Notebook: a nanobody against a PepSY-domain protein from Methylophaga lonarensis

The target was a propeptide PepSY and peptidase M4 protein from Methylophaga lonarensis, possibly only one domain of it. The site poses a mixed chemical problem. A helix offers V35 and V39 as greasy footholds, but sets the acids E34 and E38 among them, with R31 and L27 near one end. Beside it run a loop (T78, A79, E80, I81) and a strand (L82, K83, I84), again mostly hydrophobic with one acid, E80. A binder has to cover the greasy patches while giving the charged groups suitable partners.

Structures and binding changes alike were computed, never measured at the bench.

Target sequence: MAMPGTLALADIDHRAARELRLSGKILPLERIIEVVREVKTGIIIETELEFEKGRYIYEVEILDDDGLVWEIELDAATAEILKIELDD

The starting binder was a nanobody of 119 residues, numbered here straight along the chain, not by an antibody scheme.

Starting binder sequence: QVKLQESGGGLVQPGESLTLSCAVSVRIFRPYTMGWYRQAPGKQREMVASIVLSDLTNYLDSVKGRFTVSRDNTKNTVKLQMNSLKPEDTAIYYCNAQGVPNGRLDDYWGQGTQVTVSS

The predicted pose of the binder on its target:
């Protein structure tokens, strides 16, 4: 156990994410992507599911036409956008 | 500047219905999440309903089945149908919109509309 204090923004693996989707605790990624495409045009280069402060968060990175990378965070249960930032 | 205008509040008897409406100024087009919040005297503001896209809705547990949120993106309006109203629903109701007018996600709020349900 090298680093117990680093789990505040822990990634959730594929099997856990599937179980959450099947149990209805989070939305399917396809619905999350629908919301993302209303917000930002570009190529999605990464998606991650995290647990933070009692809720599940989808983090989506998008490369726009200008070559800039944007990070969008959405509540995974509701698809509400929580953050949009330029990722330096 | 983003402006939100609520309408439809009023005084009603228990069991009656009201429809709240919120118009969003066109300058932030395509608000991503619209919501209705309420605040009763002496209490914290609480989310009542939210809507993402036309069909991703969320409700406070105590209003599920009684309240319905809907949005019309072509008219930039959001409505809250409030059925079977109870005295505990008495509050100032606020419309909320999320937008990105300068590249950052920000919240915009209306002035509120009073809903009073007689006890």
């Amino acid at each position: 156990m090298a680093m117990p204090g680093t789990l505040a923004l822990a990634d959730i693996d594929h099997r856990a994410a599937r179980e959450l989707r099947l149990s209805g605790k989070i939305l399917p990624l396809e619905r999350i992507i629908e919301v993302v495409r209303e917000v930002k045009t570009g190529i999605i280069i990464e998606t991650e599911l995290e647990f933070e402060k009692g809720r599940y968060i989808y983090e989506v990175e998008i490369l726009d036409d200008d070559g800039l990378v944007w990070e969008i965070e959405l509540d995974a249960a509701t698809a509400e956008i929580l953050k949009i930032e330029l990722d330096d | 500047q983003v402006k939100l205008q609520e309408s439809g509040g009023g005084l009603v008897q228990p069991g009656e219905s009201l429809t709240l409406s919120c118009a969003v100024s066109v300058r932030i087009f395509r608000p991503y999440t619209m919501g209705w919040y309420r605040q009763a005297p002496g209490k914290q503001r609480e989310m009542v309903a939210s809507i993402v896209l036309s069909d991703l809705t969320n409700y406070l547990d105590s209003v599920k089945g009684r309240f319905t949120v809907s949005r019309d993106n072509t008219k930039n309006t959001v409505k809250l149908q409030m059925n079977s109203l109870k005295p505990e629903d008495t509050a100032i109701y606020y419309c909320n919109a999320q937008g990105v007018p300068n590249g950052r996600l920000d919240d915009y709020w209306g002035q509120g509309t009073q809903v009073t349900v007689s006890s």

In the starting model, the first binding loop (CDR1) put Y32 against target V39 and I81. From CDR2, V52 lay on V35 and A79, L53 on E34, V35 and E38, L56 on L27 and R31, and N58 on T78, while D55 formed a salt bridge with R31. From CDR3, L105 covered I81 and L82.

1. The first candidate carried one edit, L56W, in CDR2. It was predicted to be strongly harmful, so the starting design remained the running best. L56 had rested on target L27 and on R31. Tryptophan is also hydrophobic but much bulkier, and the model gave it no reliable placement. Its size may have been the difficulty, though no contact could be read to confirm that.

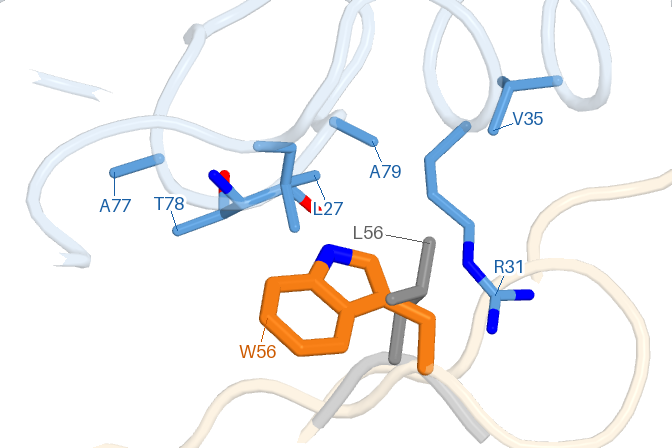
Close-up of L56W, with the old side chain in gray, the new one in orange and target residues L27, R31, V35, A77, T78 and A79 in blue. In every panel, a dashed line is a polar contact in that particular model; some don't hold up in repeat predictions, and the text doesn't count them.

2. The next candidate paired R30K in CDR1 with N58Q in CDR2. Predicted affinity was higher, and both edits were carried forward. R30 had made no steady contact with the target; K30 lay against E38 and formed a salt bridge with it, a natural match of opposite charges. Q58 kept the contact with T78 that N58 had made, using a longer side chain of the same polar kind. Nearby, P31 now touched E38 and V39, and V100 reached V39, while Y32 gave up V39. The edits came together, so the gain cannot be assigned to either.

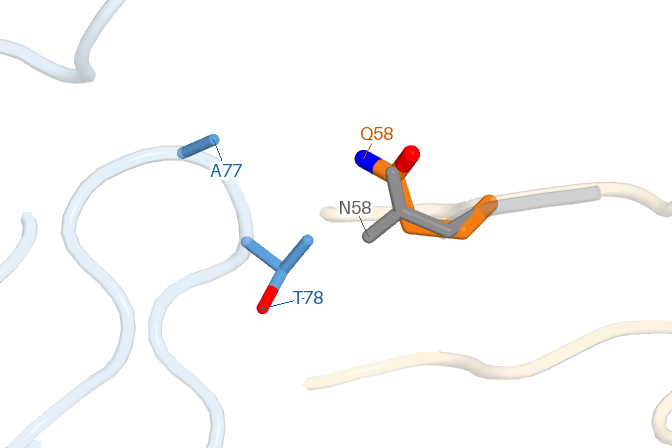
Close-up of N58Q, with target residues A77 and T78.

3. L56W was then tried again, this time on the running best with K30 and Q58. Computed binding went down sharply, and the edit was dropped. The leucine still lay on L27 and R31 before the change, and the tryptophan again had no trustworthy position. The new surroundings had not made room for it, as far as the model could tell; bulk remains a plausible reason, not a demonstrated one.

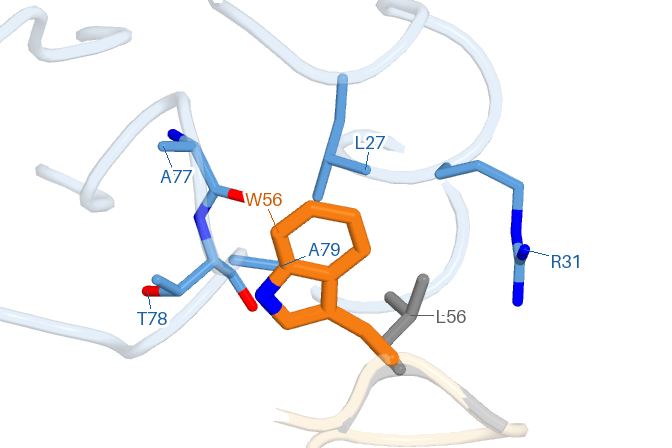
Close-up of L56W laid onto the earlier design's pose, with target residues L27, R31, A77, T78 and A79.

4. This candidate combined K30R with L56R. The pair was expected to reduce affinity by a large margin, and neither edit was kept. K30 had its salt bridge with E38, and L56 its contacts with L27 and R31. Neither arginine could be placed with confidence. At position 56 a positive charge would face the target's own positive R31, which may have counted against it, but the two edits were not separated.

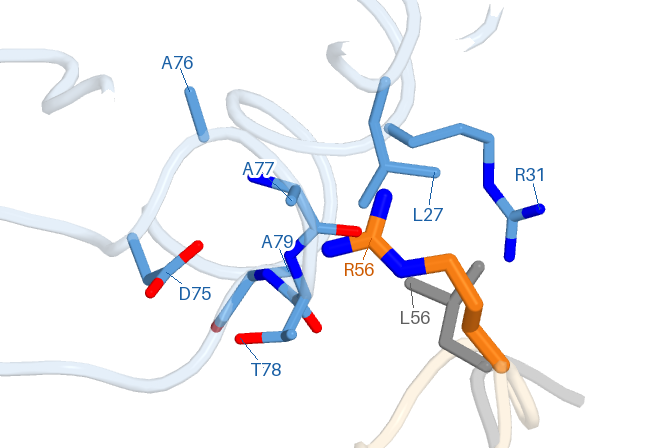
Close-up of L56R laid onto the earlier design's pose, with target residues L27, R31, D75, A76, A77, T78 and A79.

5. G103A added a single methyl group in CDR3. It was predicted to be harmful, though not drastically so, and glycine stayed. G103 had only grazed W70 and I84; A103 settled against I84. Around it, V100 exchanged V39 for I81 and K83, and L105 gave up both I81 and L82. One new greasy contact may therefore have been bought by disturbing a larger one, since leucine offers far more hydrophobic surface than alanine.

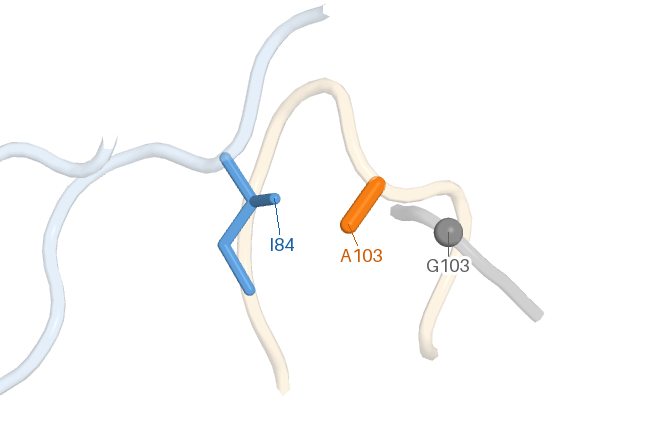
Close-up of G103A, with the old binder laid onto the new pose and target residue I84.

6. Q58Y replaced the CDR2 glutamine with tyrosine. Predicted affinity was much lower, so Q58 stayed. Glutamine had lain on T78, a small polar residue. Tyrosine is larger, rigid and aromatic, and its position in the model was too uncertain to interpret. A poor fit for the ring is possible, but the contacts do not establish it.

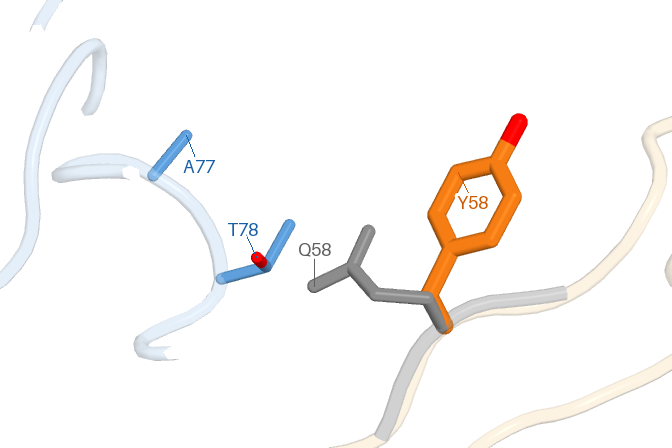
Close-up of Q58Y laid onto the earlier design's pose, with target residues A77 and T78.

7. Here K30R was joined by L105F in CDR3. Computed binding fell a long way, and the running best was unchanged. K30 had been paired with E38, and L105 had covered I81 and L82. Both replacements preserved the general character of the originals, one positive and one hydrophobic, yet neither had a dependable pose. Phenylalanine's stiffer ring may suit the leucine's place less well, but the arginine could equally have contributed.

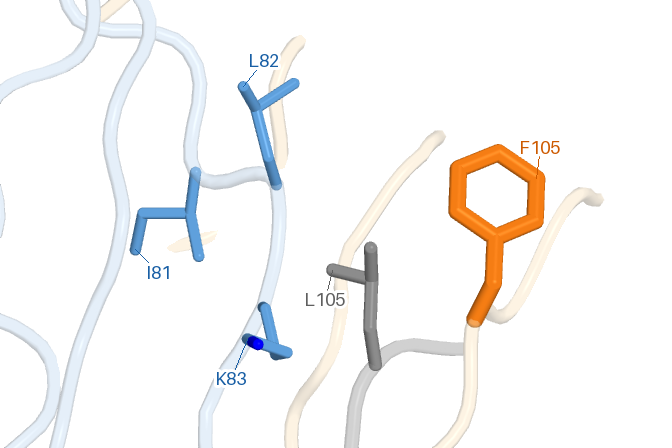
Close-up of L105F, with target residues I81, L82 and K83.

8. V52Y put a large aromatic residue at a CDR2 position that had held a small one. The edit was expected to cut affinity heavily, and valine was retained. V52 had sat on V35 and A79, a hydrophobic spot where a compact side chain fits. The model could not settle where the tyrosine went, so crowding is only the likeliest guess.

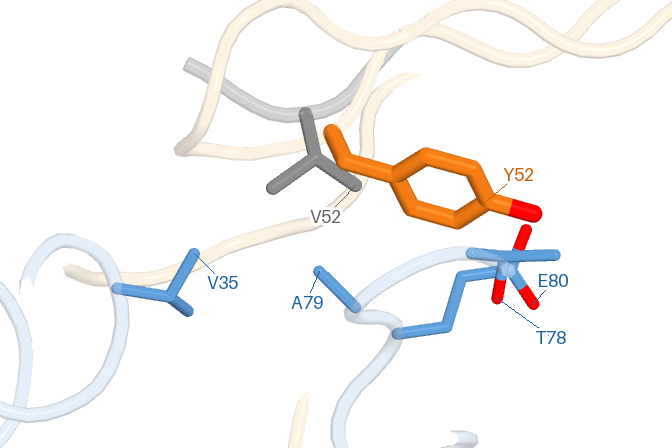
Close-up of V52Y laid onto the earlier design's pose, with target residues V35, T78, A79 and E80.

9. T33R exchanged a short polar CDR1 residue for a long, positively charged one. It was predicted to be helpful and became part of the running best, beside K30 and Q58. T33 had scarcely reached E80, whereas R33 lay squarely against it. Opposite charges plausibly account for some of the gain. Y32 also picked up I81, while K30 no longer lay along E38, though its salt bridge there remained.

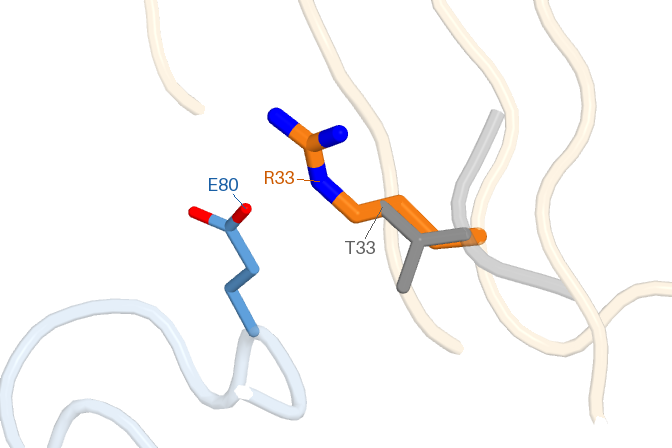
Close-up of T33R, with target residue E80.

10. Y32L removed the tyrosine next door. Predicted affinity dropped severely, and Y32 was kept. Its side chain had touched V39 and I81 and made a hydrogen bond to the backbone of I81. Leucine can supply grease but no side-chain hydrogen bond, which may explain part of the loss. Its own placement was not reliable enough to say more.

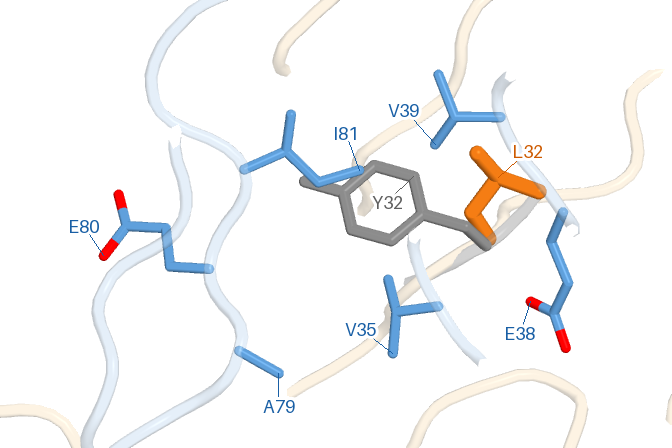
Close-up of Y32L, with target residues V35, E38, V39, A79, E80 and I81.

11. R33H tested another nitrogen-bearing side chain opposite E80. It was predicted to be very harmful, and the arginine stayed. R33 had lain against E80; H33 held no steady contact with the target. Histidine is shorter and carries little positive charge near neutral pH, so it was probably a weaker partner for the acid.

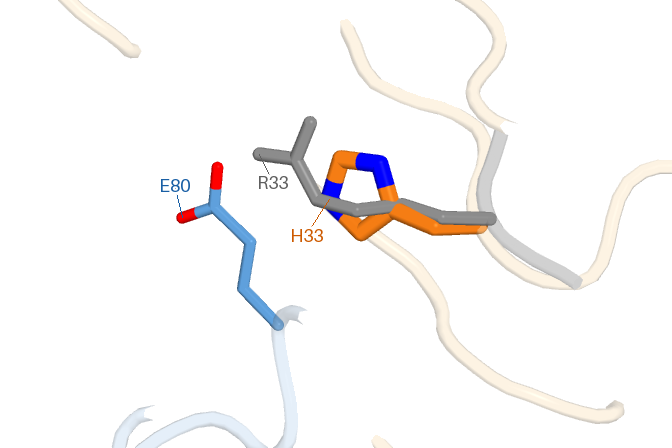
Close-up of R33H, with target residue E80.

12. Two edits arrived together, Y32H in CDR1 and V52E in CDR2. Computed binding went down greatly, and both were discarded. Y32 had covered V39 and I81 and bonded to the backbone of I81; V52 had rested on V35. Neither new residue was placed with confidence. A glutamate would bring negative charge to a hydrophobic spot near the target's acids, a likely handicap, but the histidine's share is unknown.

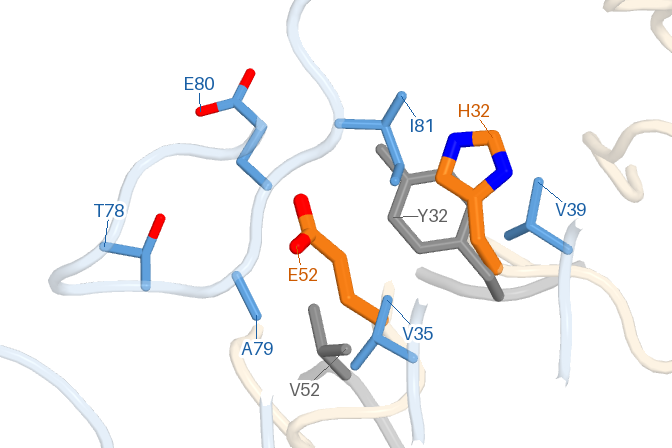
Close-up of Y32H and V52E, with target residues V35, V39, T78, A79, E80 and I81.

13. R33K kept the positive charge at position 33 and changed its carrier. Even so, it was expected to reduce affinity by a wide margin, and R33 remained. K33 still lay on E80 and even showed a salt bridge with it, so the local contacts do not explain the result. Elsewhere, K30 regained its packing on E38 and V100 gained I81, but Y32 and L105 both lost I81. That loss of hydrophobic cover may have mattered more than the charge pair.

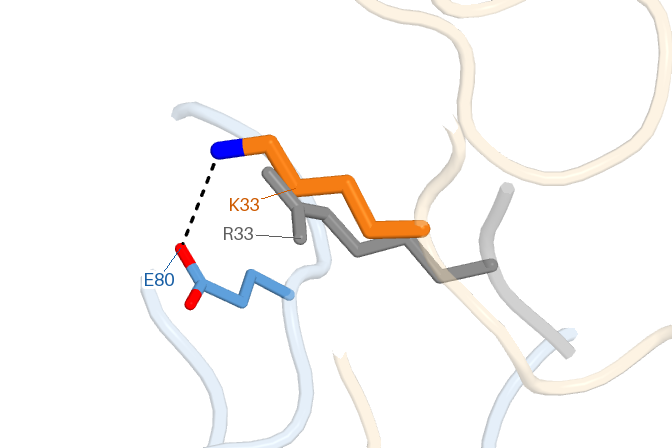
Close-up of R33K, with target residue E80.

14. Y32R placed a charged chain where the tyrosine had been. The change was predicted to be severely damaging and was not carried forward. Y32 had joined greasy contacts with V39 and I81 to a hydrogen bond with the I81 backbone. Arginine can form hydrogen bonds but is a costly residue to bury against hydrophobic neighbors, a probable reason for the drop. The model offered no firm position for it.

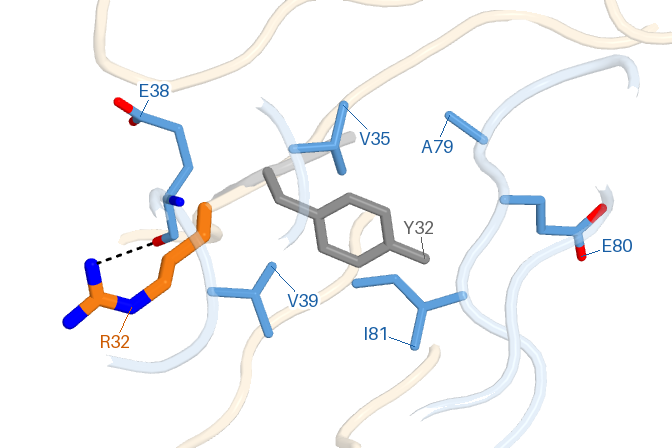
Close-up of Y32R, with target residues V35, E38, V39, A79, E80 and I81.

15. This candidate joined V100T and L105G, both in CDR3. Predicted affinity was lower, by a moderate step, and the running best stood. T100 touched the same residues as V100 had, V39 and I84. G105 made no steady contact, whereas L105 had lain on I81. The missing leucine side chain is a reasonable suspect, but threonine's greater polarity may also have played a part.

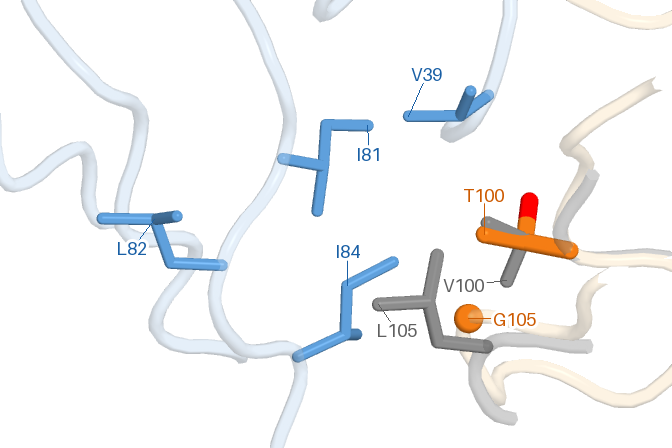
Close-up of V100T and L105G, with target residues V39, I81, L82 and I84.

16. L56S tried a small polar residue at position 56. Computed binding fell steeply, and leucine was kept once more. L56 had covered L27 and R31. Serine has little hydrophobic surface to offer L27, which fits the decline, although the model left its placement uncertain.

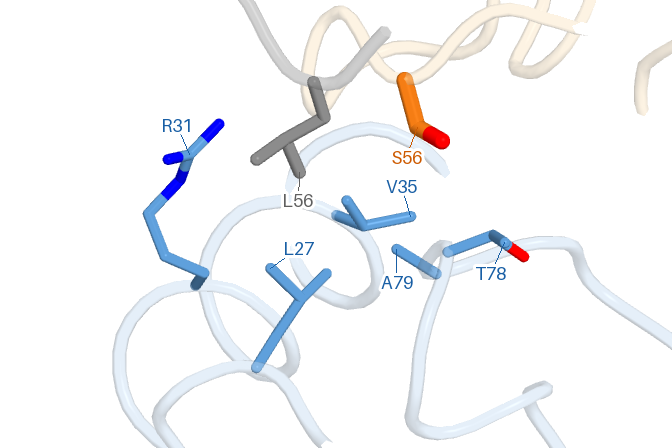
Close-up of L56S, with target residues L27, R31, V35, T78 and A79.

17. K30N swapped the CDR1 lysine for a shorter, neutral residue. It was predicted to be helpful, and N30 entered the running best alongside R33 and Q58. The edit gave up the salt bridge with E38, and N30 made no steady contact in its place, so the contacts do not account for the gain. Charged groups pay a price for shedding water, and this pair may have returned little overall.

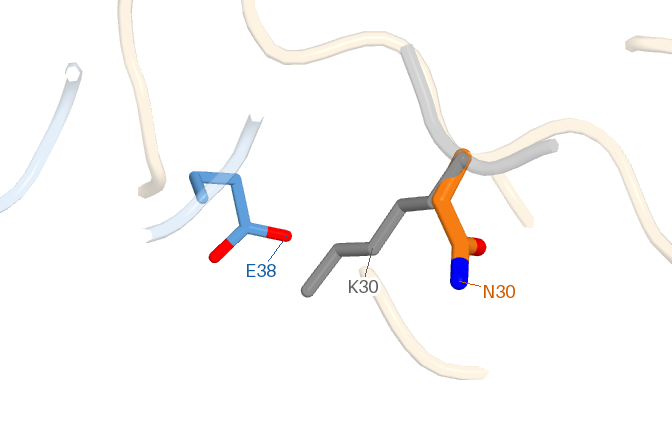
Close-up of K30N, with target residue E38.

18. The last candidate combined L53M in CDR2 with V100L in CDR3. It was expected to reduce affinity, though not dramatically, and neither edit was adopted. M53 still touched E34 and V35 but no longer E38. L100 kept V39 and I84, and V52 gained V35. Methionine's more flexible chain may have held its place less well, but the two edits cannot be told apart.

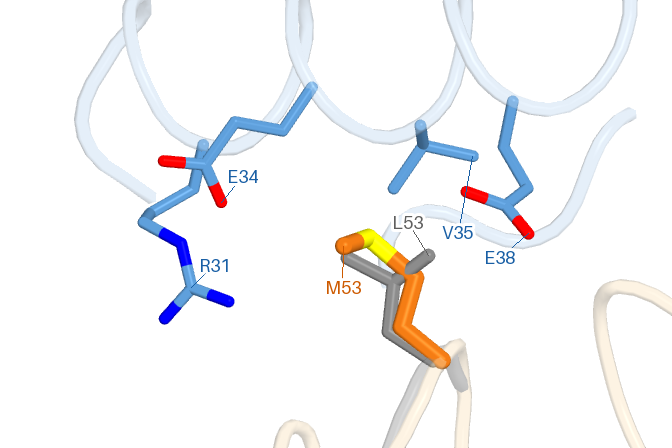
Close-up of L53M, with target residues R31, E34, V35 and E38.

The overall best was therefore the candidate from trial 17, which differed from the start by R30N, T33R and N58Q. Its predicted affinity was far higher than that of the starting design, and its modelled interface was confident. In that model R33 both lay on E80 and formed a salt bridge with it.

Final binder sequence: QVKLQESGGGLVQPGESLTLSCAVSVRIFNPYRMGWYRQAPGKQREMVASIVLSDLTQYLDSVKGRFTVSRDNTKNTVKLQMNSLKPEDTAIYYCNAQGVPNGRLDDYWGQGTQVTVSS

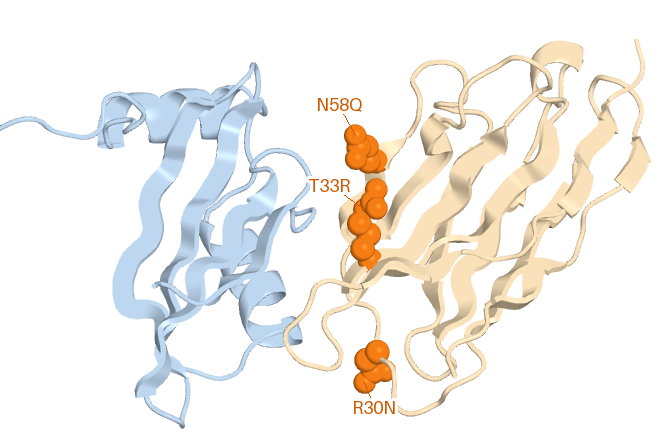
The whole final complex, with the target in pale blue, the binder in pale orange and the side chains that differ from the start as orange spheres.

What the predictions favored was a binder that is greasy where this target is greasy, with charge placed sparingly. Position 32 called for tyrosine, which covered V39 and I81 and bonded to the I81 backbone; leucine and arginine each failed there alone, and histidine failed in company. Position 33 favored arginine against E80. Lysine kept the charge and still fell far behind, so a salt bridge alone was not enough.

In CDR2, position 56 favored leucine over L27 and R31; tryptophan and serine did badly alone, and arginine did badly beside another edit. Position 52 favored compact valine over tyrosine, with glutamate doubtful because it was tested only in a pair. Glutamine at 58 served well against T78 and tyrosine did not, though glutamine's advantage over asparagine was never isolated. L53 is best left alone, with some doubt, and D55 kept its salt bridge with R31 but was never varied.

In CDR3, V100 and L105 supplied hydrophobic cover for V39, I84 and I81. Their replacements always came with other edits, so the case for each is suggestive only. G103 favored staying glycine. At position 30, neutral asparagine was preferred to lysine despite the lost salt bridge with E38. The predictions advise against bulky rings at 52, 56 and 58, against charge in the hydrophobic spot at 32, and against counting salt bridges as gains in themselves.